Interviewer: The target is a bacterial DUF4878 domain-containing protein.

Target sequence: MFKKIALTLMLLAGSMMLTACGSDSPQDVVKQFYSAVEKKDADKAYDLLAIPEKDKQKNEMEIKGKVQMIVGDMARRIEGNGGVESTEVKSVDIDESKKRATVILTVNFKDGKQKDERFMLTKDEGDWKIILR

Starting minibinder sequence: SKEALRELAEEMLKEKRKEFPPEHDELFDRAAKYFVDFFEEMLGDEEAEEPFTEDDLENLMENFLIFARKEVAKQ

Here is the predicted structure of the unmutated complex.
């Protein structure tokens, strides 16, 4: 009984599953993305985006260029309000398939303005990634 | 006006190309295409809360240069 191959394979598979289950939540990914934008860290921001594998192989330079310009635009708007005072997760909606999520982040700016930012995410091989609009 | 911003963007690209050695002309052209595509998308956004301004263009150009210089450094 204790020598059954099925038991051994289950323990090994369970161990691999536990390692894969250590990914960040959709709201954590959104906060990391917004922090990367604040720091003008386009490379980090790119890593958090859902990029189709075909586009990574053919169009990586184009996509990285677009991401750099998006990050620059968002950072400029943040700076225009004096910077970020705080961020708060307003809502998280994970669909029934657990492969799509919507996060609304409330951003409080240092000039007293507030804005809700809506992020859509997809789960890519166990990791939540932001869908580039 | 949108046409004035387009003319300014073209002039800025011509000026900034001079900062890159000729062996990087192809790389600059590819990067400039991405800049132009993004610029036209922002310029044509009729649902934007605020109009696209010269300051927006300057910011976009700055980030284009950050990107282009990174790509050159990889060569």
């Amino acid at each position: 009984m204790f020598k059954k191959i099925a038991l051994t394979l289950m323990l090994l598979a369970g161990s691999m599953m536990l390692t894969a289950c250590g990914s960040d939540s959709p709201q954590d990914v959104v906060k990391q993305f917004y922090s990367a934008v604040e720091k003008k860290d386009a490379d980090k921001a790119y890593d958090l985006l859902a990029i189709p594998e075909k586009d990574k192989q053919k169009n990586e330079m184009e996509i990285k260029g677009k991401v750099q310009m998006i990050v620059g635009d968002m950072a400029r708007r943040i700076e225009g309000n004096g910077g970020v005072e705080s961020t708060e997760v307003k809502s998280v909606d994970i669909d029934e398939s657990k492969k799509r999520a919507t996060v609304i982040l409330t951003v409080n700016f240092k000039d007293g303005k507030q804005k809700d930012e809506r992020f859509m995410l997809t789960k890519d091989e166990g990791d939540w990634k932001i869908i580039l609009r | 006006s949108k046409e004035a911003l387009r003319e300014l963007a073209e002039e800025m690209l011509k000026e900034k190309r001079k900062e890159f050695p000729p062996e990087h002309d192809e790389l600059f052209d590819r990067a400039a295409k991405y800049f132009v595509d993004f610029f036209e998308e922002m310029l044509g956004d009729e649902e934007a809360e605020e109009p696209f301004t010269e300051d927006d263009l300057e910011n976009l150009m700055e980030n284009f240069l950050i990107f282009a210089r990174k790509e050159v450094a990889k060569q």

Designer: All structures and binding effects discussed here are computed, not measured in a laboratory.

Interviewer: What does M42H do to the binder?

Designer: M42, in helix 2, rests against the target's D73. The mutation is expected to reduce affinity. Histidine hardly reaches D73, and nearby packing rearranges: binder F35 and F38 lose target M69 and K66 respectively, while binder F64 picks up M69. Methionine may help keep these aromatic rings in position.

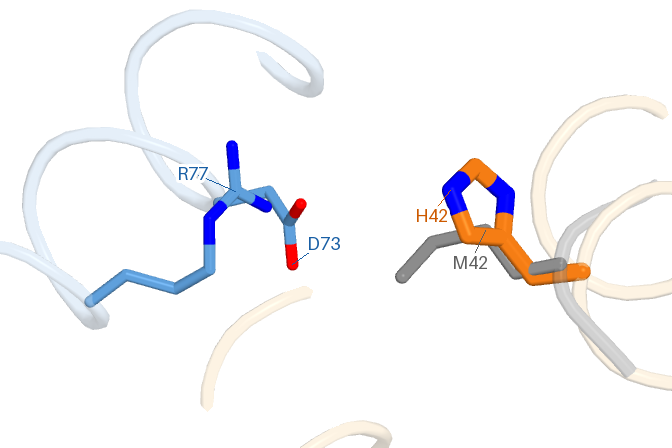
M42H beside target D73 and R77, with the old side chain gray, the new one orange and target residues blue. In every panel, a dashed line is a polar contact in that particular model; some don't hold up in repeat predictions, and the text doesn't count them.

Interviewer: And F38D, in the same helix?

Designer: F38 lies against the target's K66, M69 and I70. Computed binding goes down sharply, and the mutant cannot be placed reliably on the target. A short, charged side chain probably cannot replace a ring covering such a greasy patch.

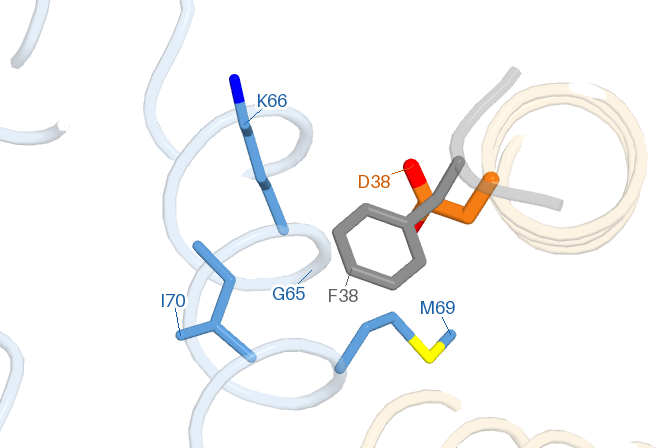
F38D with target G65, K66, M69 and I70.

Interviewer: What about F67M?

Designer: F67, in helix 3, spans the target's M61, K64, G65 and Q68. The predicted effect is strongly negative. Methionine keeps only G65 and Q68, and binder R30 also loses M61. Glycine has no side chain, so the surface around G65 likely suits a broad, flat ring.

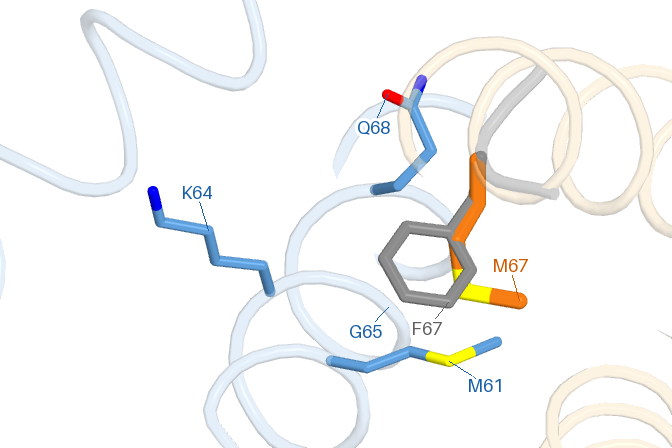
F67M with target M61, K64, G65 and Q68.

Interviewer: How does N63M fare?

Designer: N63, in helix 3, hydrogen-bonds to the target's Q68 and nestles against Q68 and M69. This mutation is expected to reduce affinity greatly. No dependable bound arrangement emerges, perhaps because methionine is longer and lacks the hydrogen-bonding amide.

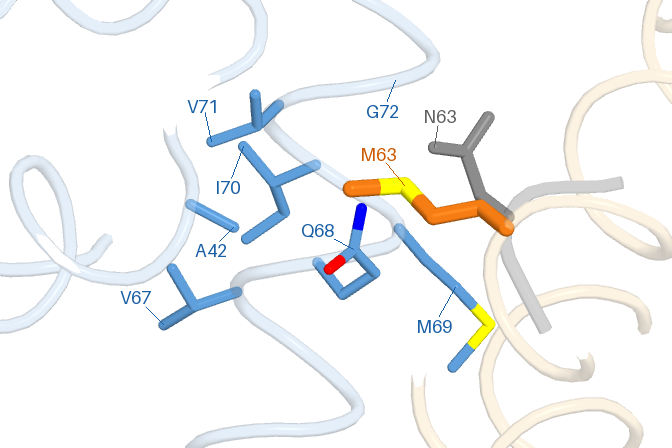
N63M overlaid on the parent's pose, with target residues including Q68, M69 and G72.

Interviewer: And N59H, one turn earlier?

Designer: N59 hydrogen-bonds to the backbone of target G72 and leans on target R76. Computed binding drops steeply, leaving the binder's position uncertain. A bond to the backbone demands precise geometry, which the bulkier histidine may not reproduce.

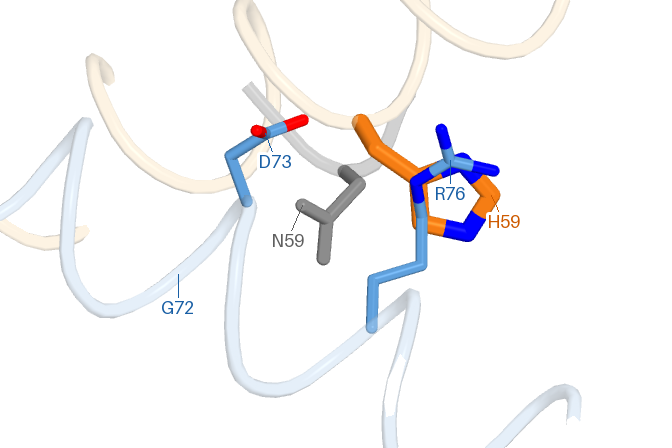
N59H with target G72, D73 and R76.

Interviewer: What happens with E71D?

Designer: E71, in helix 3, touches the target's M61. The predicted effect is large and negative. Aspartate still touches M61, but binder L27 loses that residue, binder F38 loses target K66, and binder K70 loses its hydrogen bond to target Q68. The charge is unchanged, so the shorter reach may be what unsettles the interface.

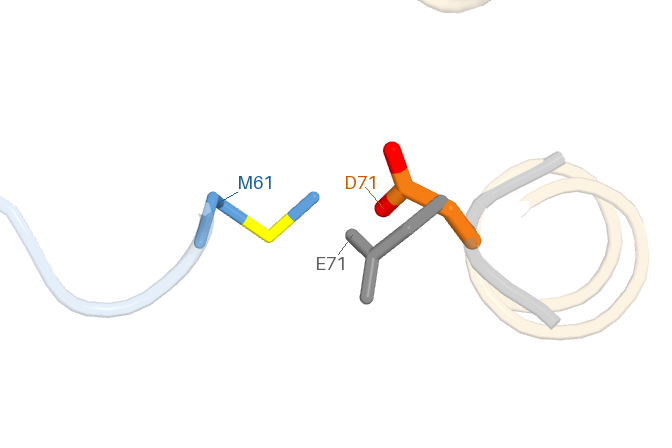
E71D with target M61.

Interviewer: What about D25R?

Designer: D25, in helix 2, makes no lasting contact with the target. The mutation is expected to enhance affinity, and this mutant becomes the parent. Arginine makes no lasting contact either. The only new pairing puts binder D37 near the similarly charged target E62, so the contacts don't explain the gain.

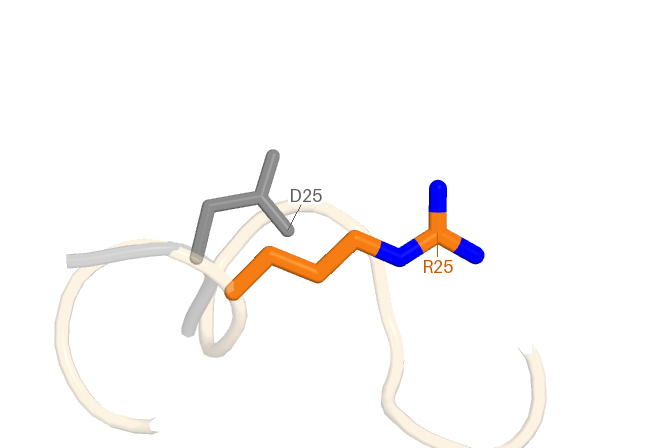
D25R, with no target residue near enough to draw.

Interviewer: On that parent, what does F67Y do?

Designer: F67 still covers the target's M61, K64, G65 and Q68. Computed binding goes down a long way. Tyrosine keeps those contacts and adds a hydrogen bond to the M61 backbone, so lost contacts aren't the explanation. Burying the hydroxyl may cost more than its bond repays. Together with F67M, this suggests a need for a wholly nonpolar ring.

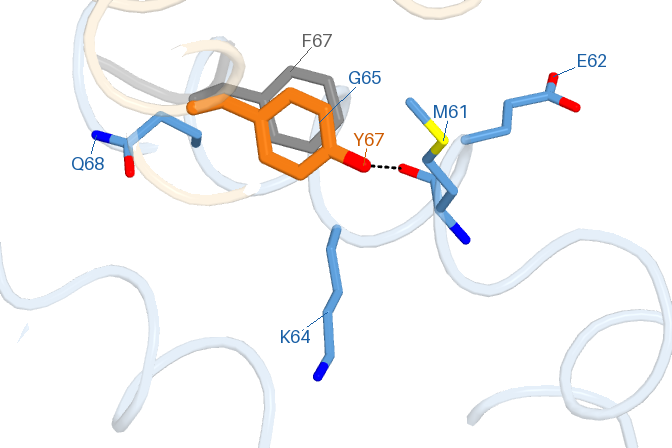
F67Y with target M61, E62, K64, G65 and Q68.

Interviewer: And F64Y?

Designer: F64, in helix 3, only grazes the target's M69. The predicted effect is strongly negative. Tyrosine grazes it too, so the interface offers no clear cause. The hydroxyl might sit badly within the binder's own packing.

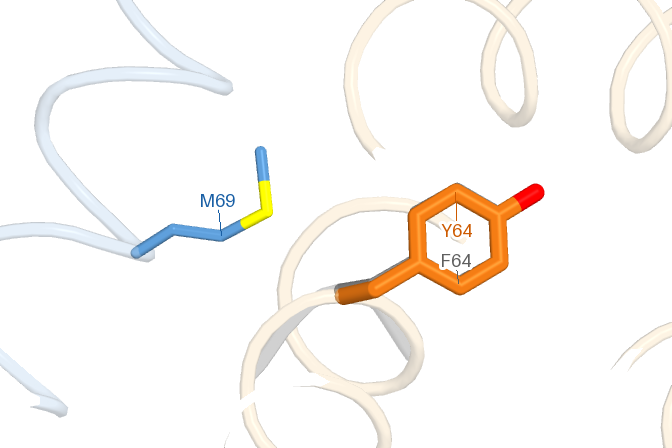
F64Y with target M69.

Interviewer: How about E49D?

Designer: E49 sits in a loop and brushes the target's K115. Computed binding is essentially unchanged, so the parent stays. The shorter aspartate has no persistent target contact, suggesting that this glancing one contributes little here.

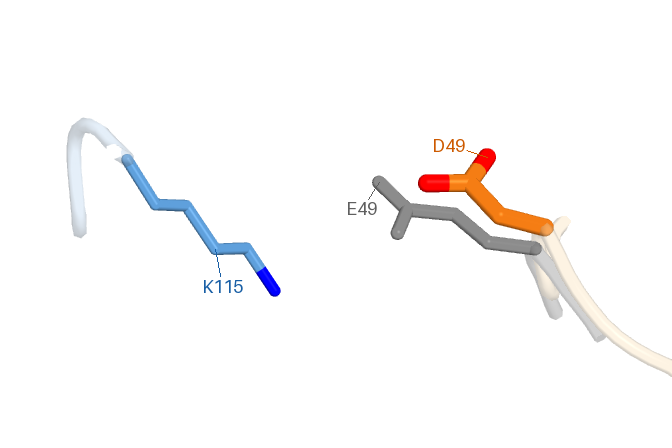
E49D with target K115.

Interviewer: What does D55E do?

Designer: D55, in helix 3, just reaches the target's R76. The predicted effect is neutral, and the mutation isn't kept. Glutamate does form a salt bridge with R76, but competition from water and the cost of fixing a flexible side chain may cancel the benefit.

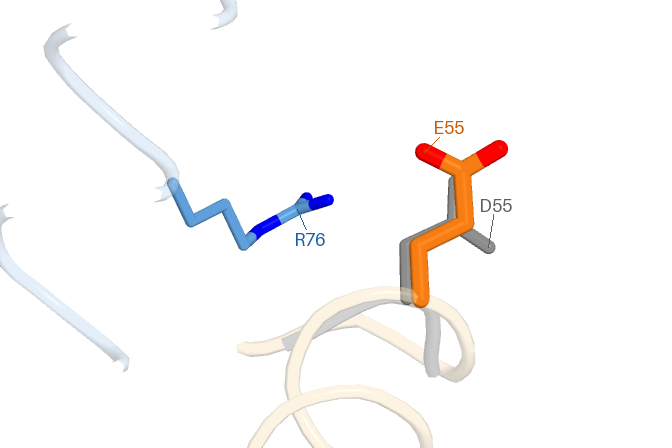
D55E with target R76.

Interviewer: And Y34N?

Designer: Y34, in helix 2, rests on the target's M61 and E62. Affinity is expected to stay about level, and the parent keeps tyrosine. Asparagine gives up M61, stays against E62 and hydrogen-bonds to its backbone, which may be an even trade.

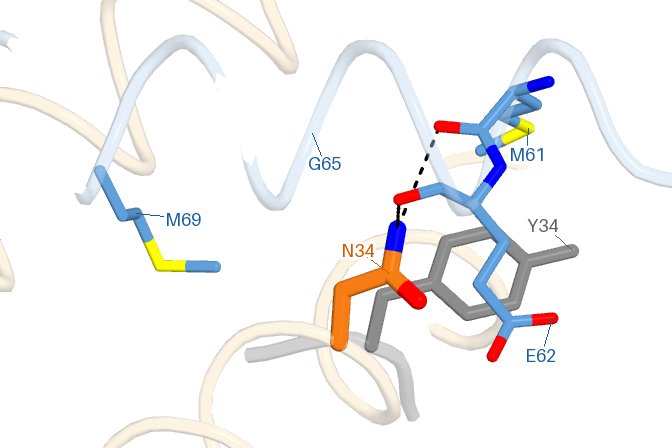
Y34N with target M61, E62, G65 and M69.

Interviewer: What happens with I66Y?

Designer: I66, in helix 3, presses against the target's Q68. Computed binding falls sharply. Tyrosine still meets Q68, but binder N63 no longer packs against that residue, and binder Y34 loses target M61. The larger ring may crowd a closely fitted spot.

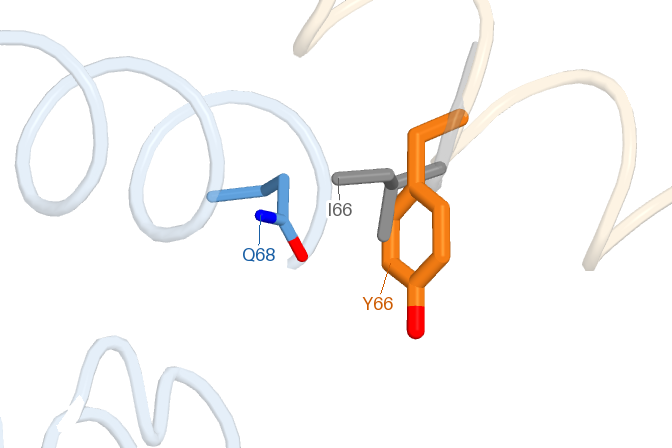
I66Y with target Q68.

Interviewer: How does N63L compare with the parent?

Designer: N63 has its hydrogen bond to target Q68 and its packing against Q68 and M69. Leucine is expected to reduce affinity substantially, and the model settles on no trustworthy complex. Leucine is close to asparagine in shape, which points to the missing polar amide.

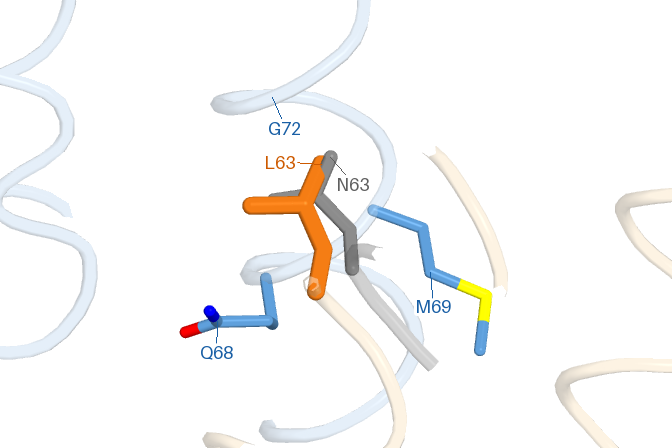
N63L with target Q68, M69 and G72.

Interviewer: And N63D?

Designer: This replaces the same amide, beside target Q68 and M69, with a carboxylate. The predicted effect is strongly negative. Aspartate keeps M69 and forms a salt bridge with target R76, but loses Q68. The binder shifts, its F35 leaving M69 and its D56 leaving R76. Asparagine's side chain can donate a hydrogen bond, unlike those of methionine, leucine and aspartate, which may explain all three results.

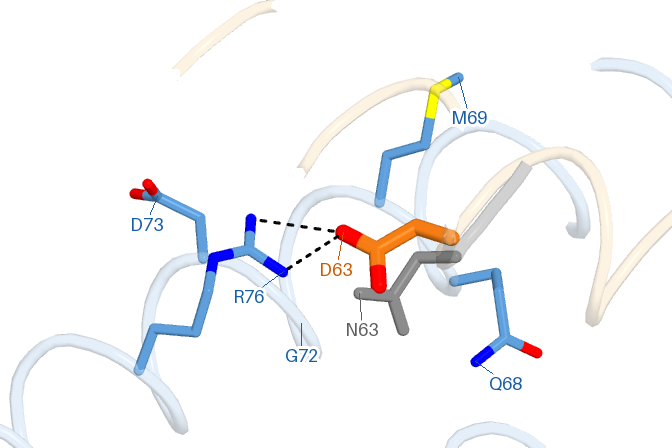
N63D with target Q68, M69, G72, D73 and R76.

Interviewer: What about D56V?

Designer: D56, in helix 3, forms a salt bridge with the target's R76 but also lies near its negatively charged D73. Computed binding goes up, and this mutant becomes the parent. Valine only skims both residues, while E50 in the binder's loop takes over the bridge to R76. E50 also approaches D73, but a loop may accommodate that repulsion more easily than a helix.

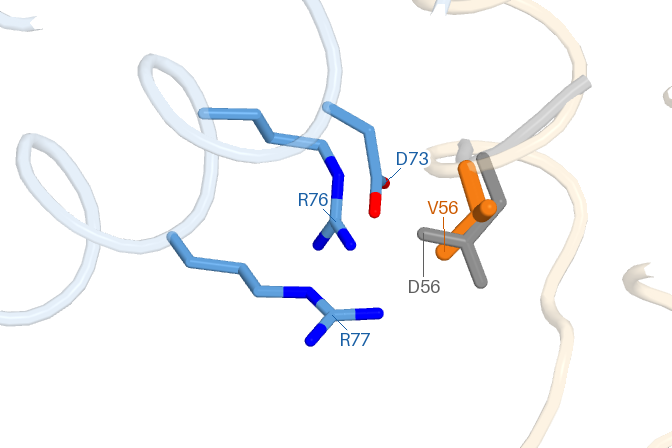
D56V with target D73, R76 and R77.

Interviewer: What does F64W do on this parent?

Designer: F64 makes only slight contact with the target's M69. Computed binding holds steady, so phenylalanine stays. Tryptophan settles against M69, but binder L60 and N63 lose it, and N63 gains target G72. This looks like an exchange of contacts. Since a larger ring is tolerated, tyrosine's problem is more likely its hydroxyl than its size.

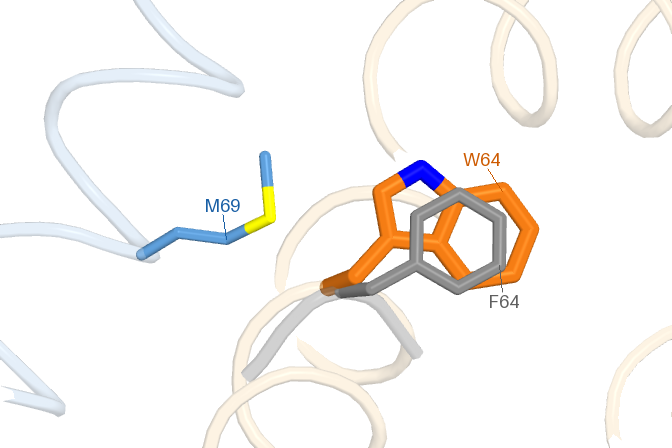
F64W with target M69.

Interviewer: And I66N?

Designer: I66 still lies against the target's Q68. The mutation is expected to reduce affinity greatly. Asparagine holds no stable contact with the target. Taken with I66Y, this suggests that the position needs a medium-sized nonpolar side chain.

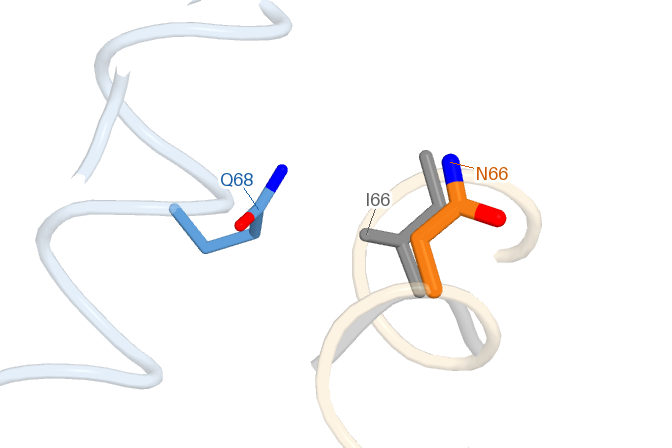
I66N with target Q68.

Interviewer: Which design comes out best overall?

Designer: The one carrying D25R and D56V. Its computed binding is far better than the starting design's, and its interface is predicted with confidence.

Its sequence is: SKEALRELAEEMLKEKRKEFPPEHRELFDRAAKYFVDFFEEMLGDEEAEEPFTEDVLENLMENFLIFARKEVAKQ

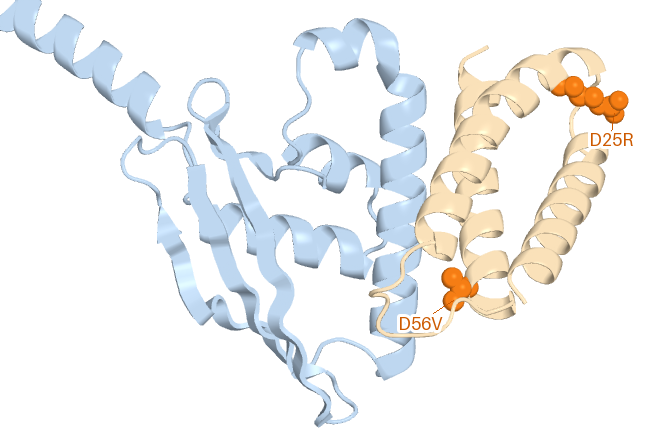
The whole final complex, with the target pale blue, the binder pale orange and the binder's R25 and V56 side chains as orange spheres.

Interviewer: So what does this target want from a binder?

Designer: The predictions favor nonpolar cover for the target's helical surface from M61 to I70. Phenylalanines at binder positions 38 and 67 appear central, with isoleucine at 66. Binder L27, F35 and L60 also touch this surface, though no mutant tests them. Beside that packing, the predictions favor small, neutral amides: N63 hydrogen-bonded to target Q68, and N59 against target R76. They also prefer glutamate to aspartate at binder position 71.

Around the edge, binder K70 pairs with target D43, binder E49 with target K115, and binder E50 with target R76 and R77, though an added salt bridge need not raise computed binding. Valine at binder position 56 and arginine at 25 are both favored over aspartate, while positions 34, 49 and 55 tolerate the mutations tried. Position 64 accepts phenylalanine or tryptophan.

On the binder, the predictions argue against aspartate at 38, histidine at 42 or 59, tyrosine at 64, 66 or 67, and any loss of the ring at 67, the nonpolar contact at 66 or the amide at 63.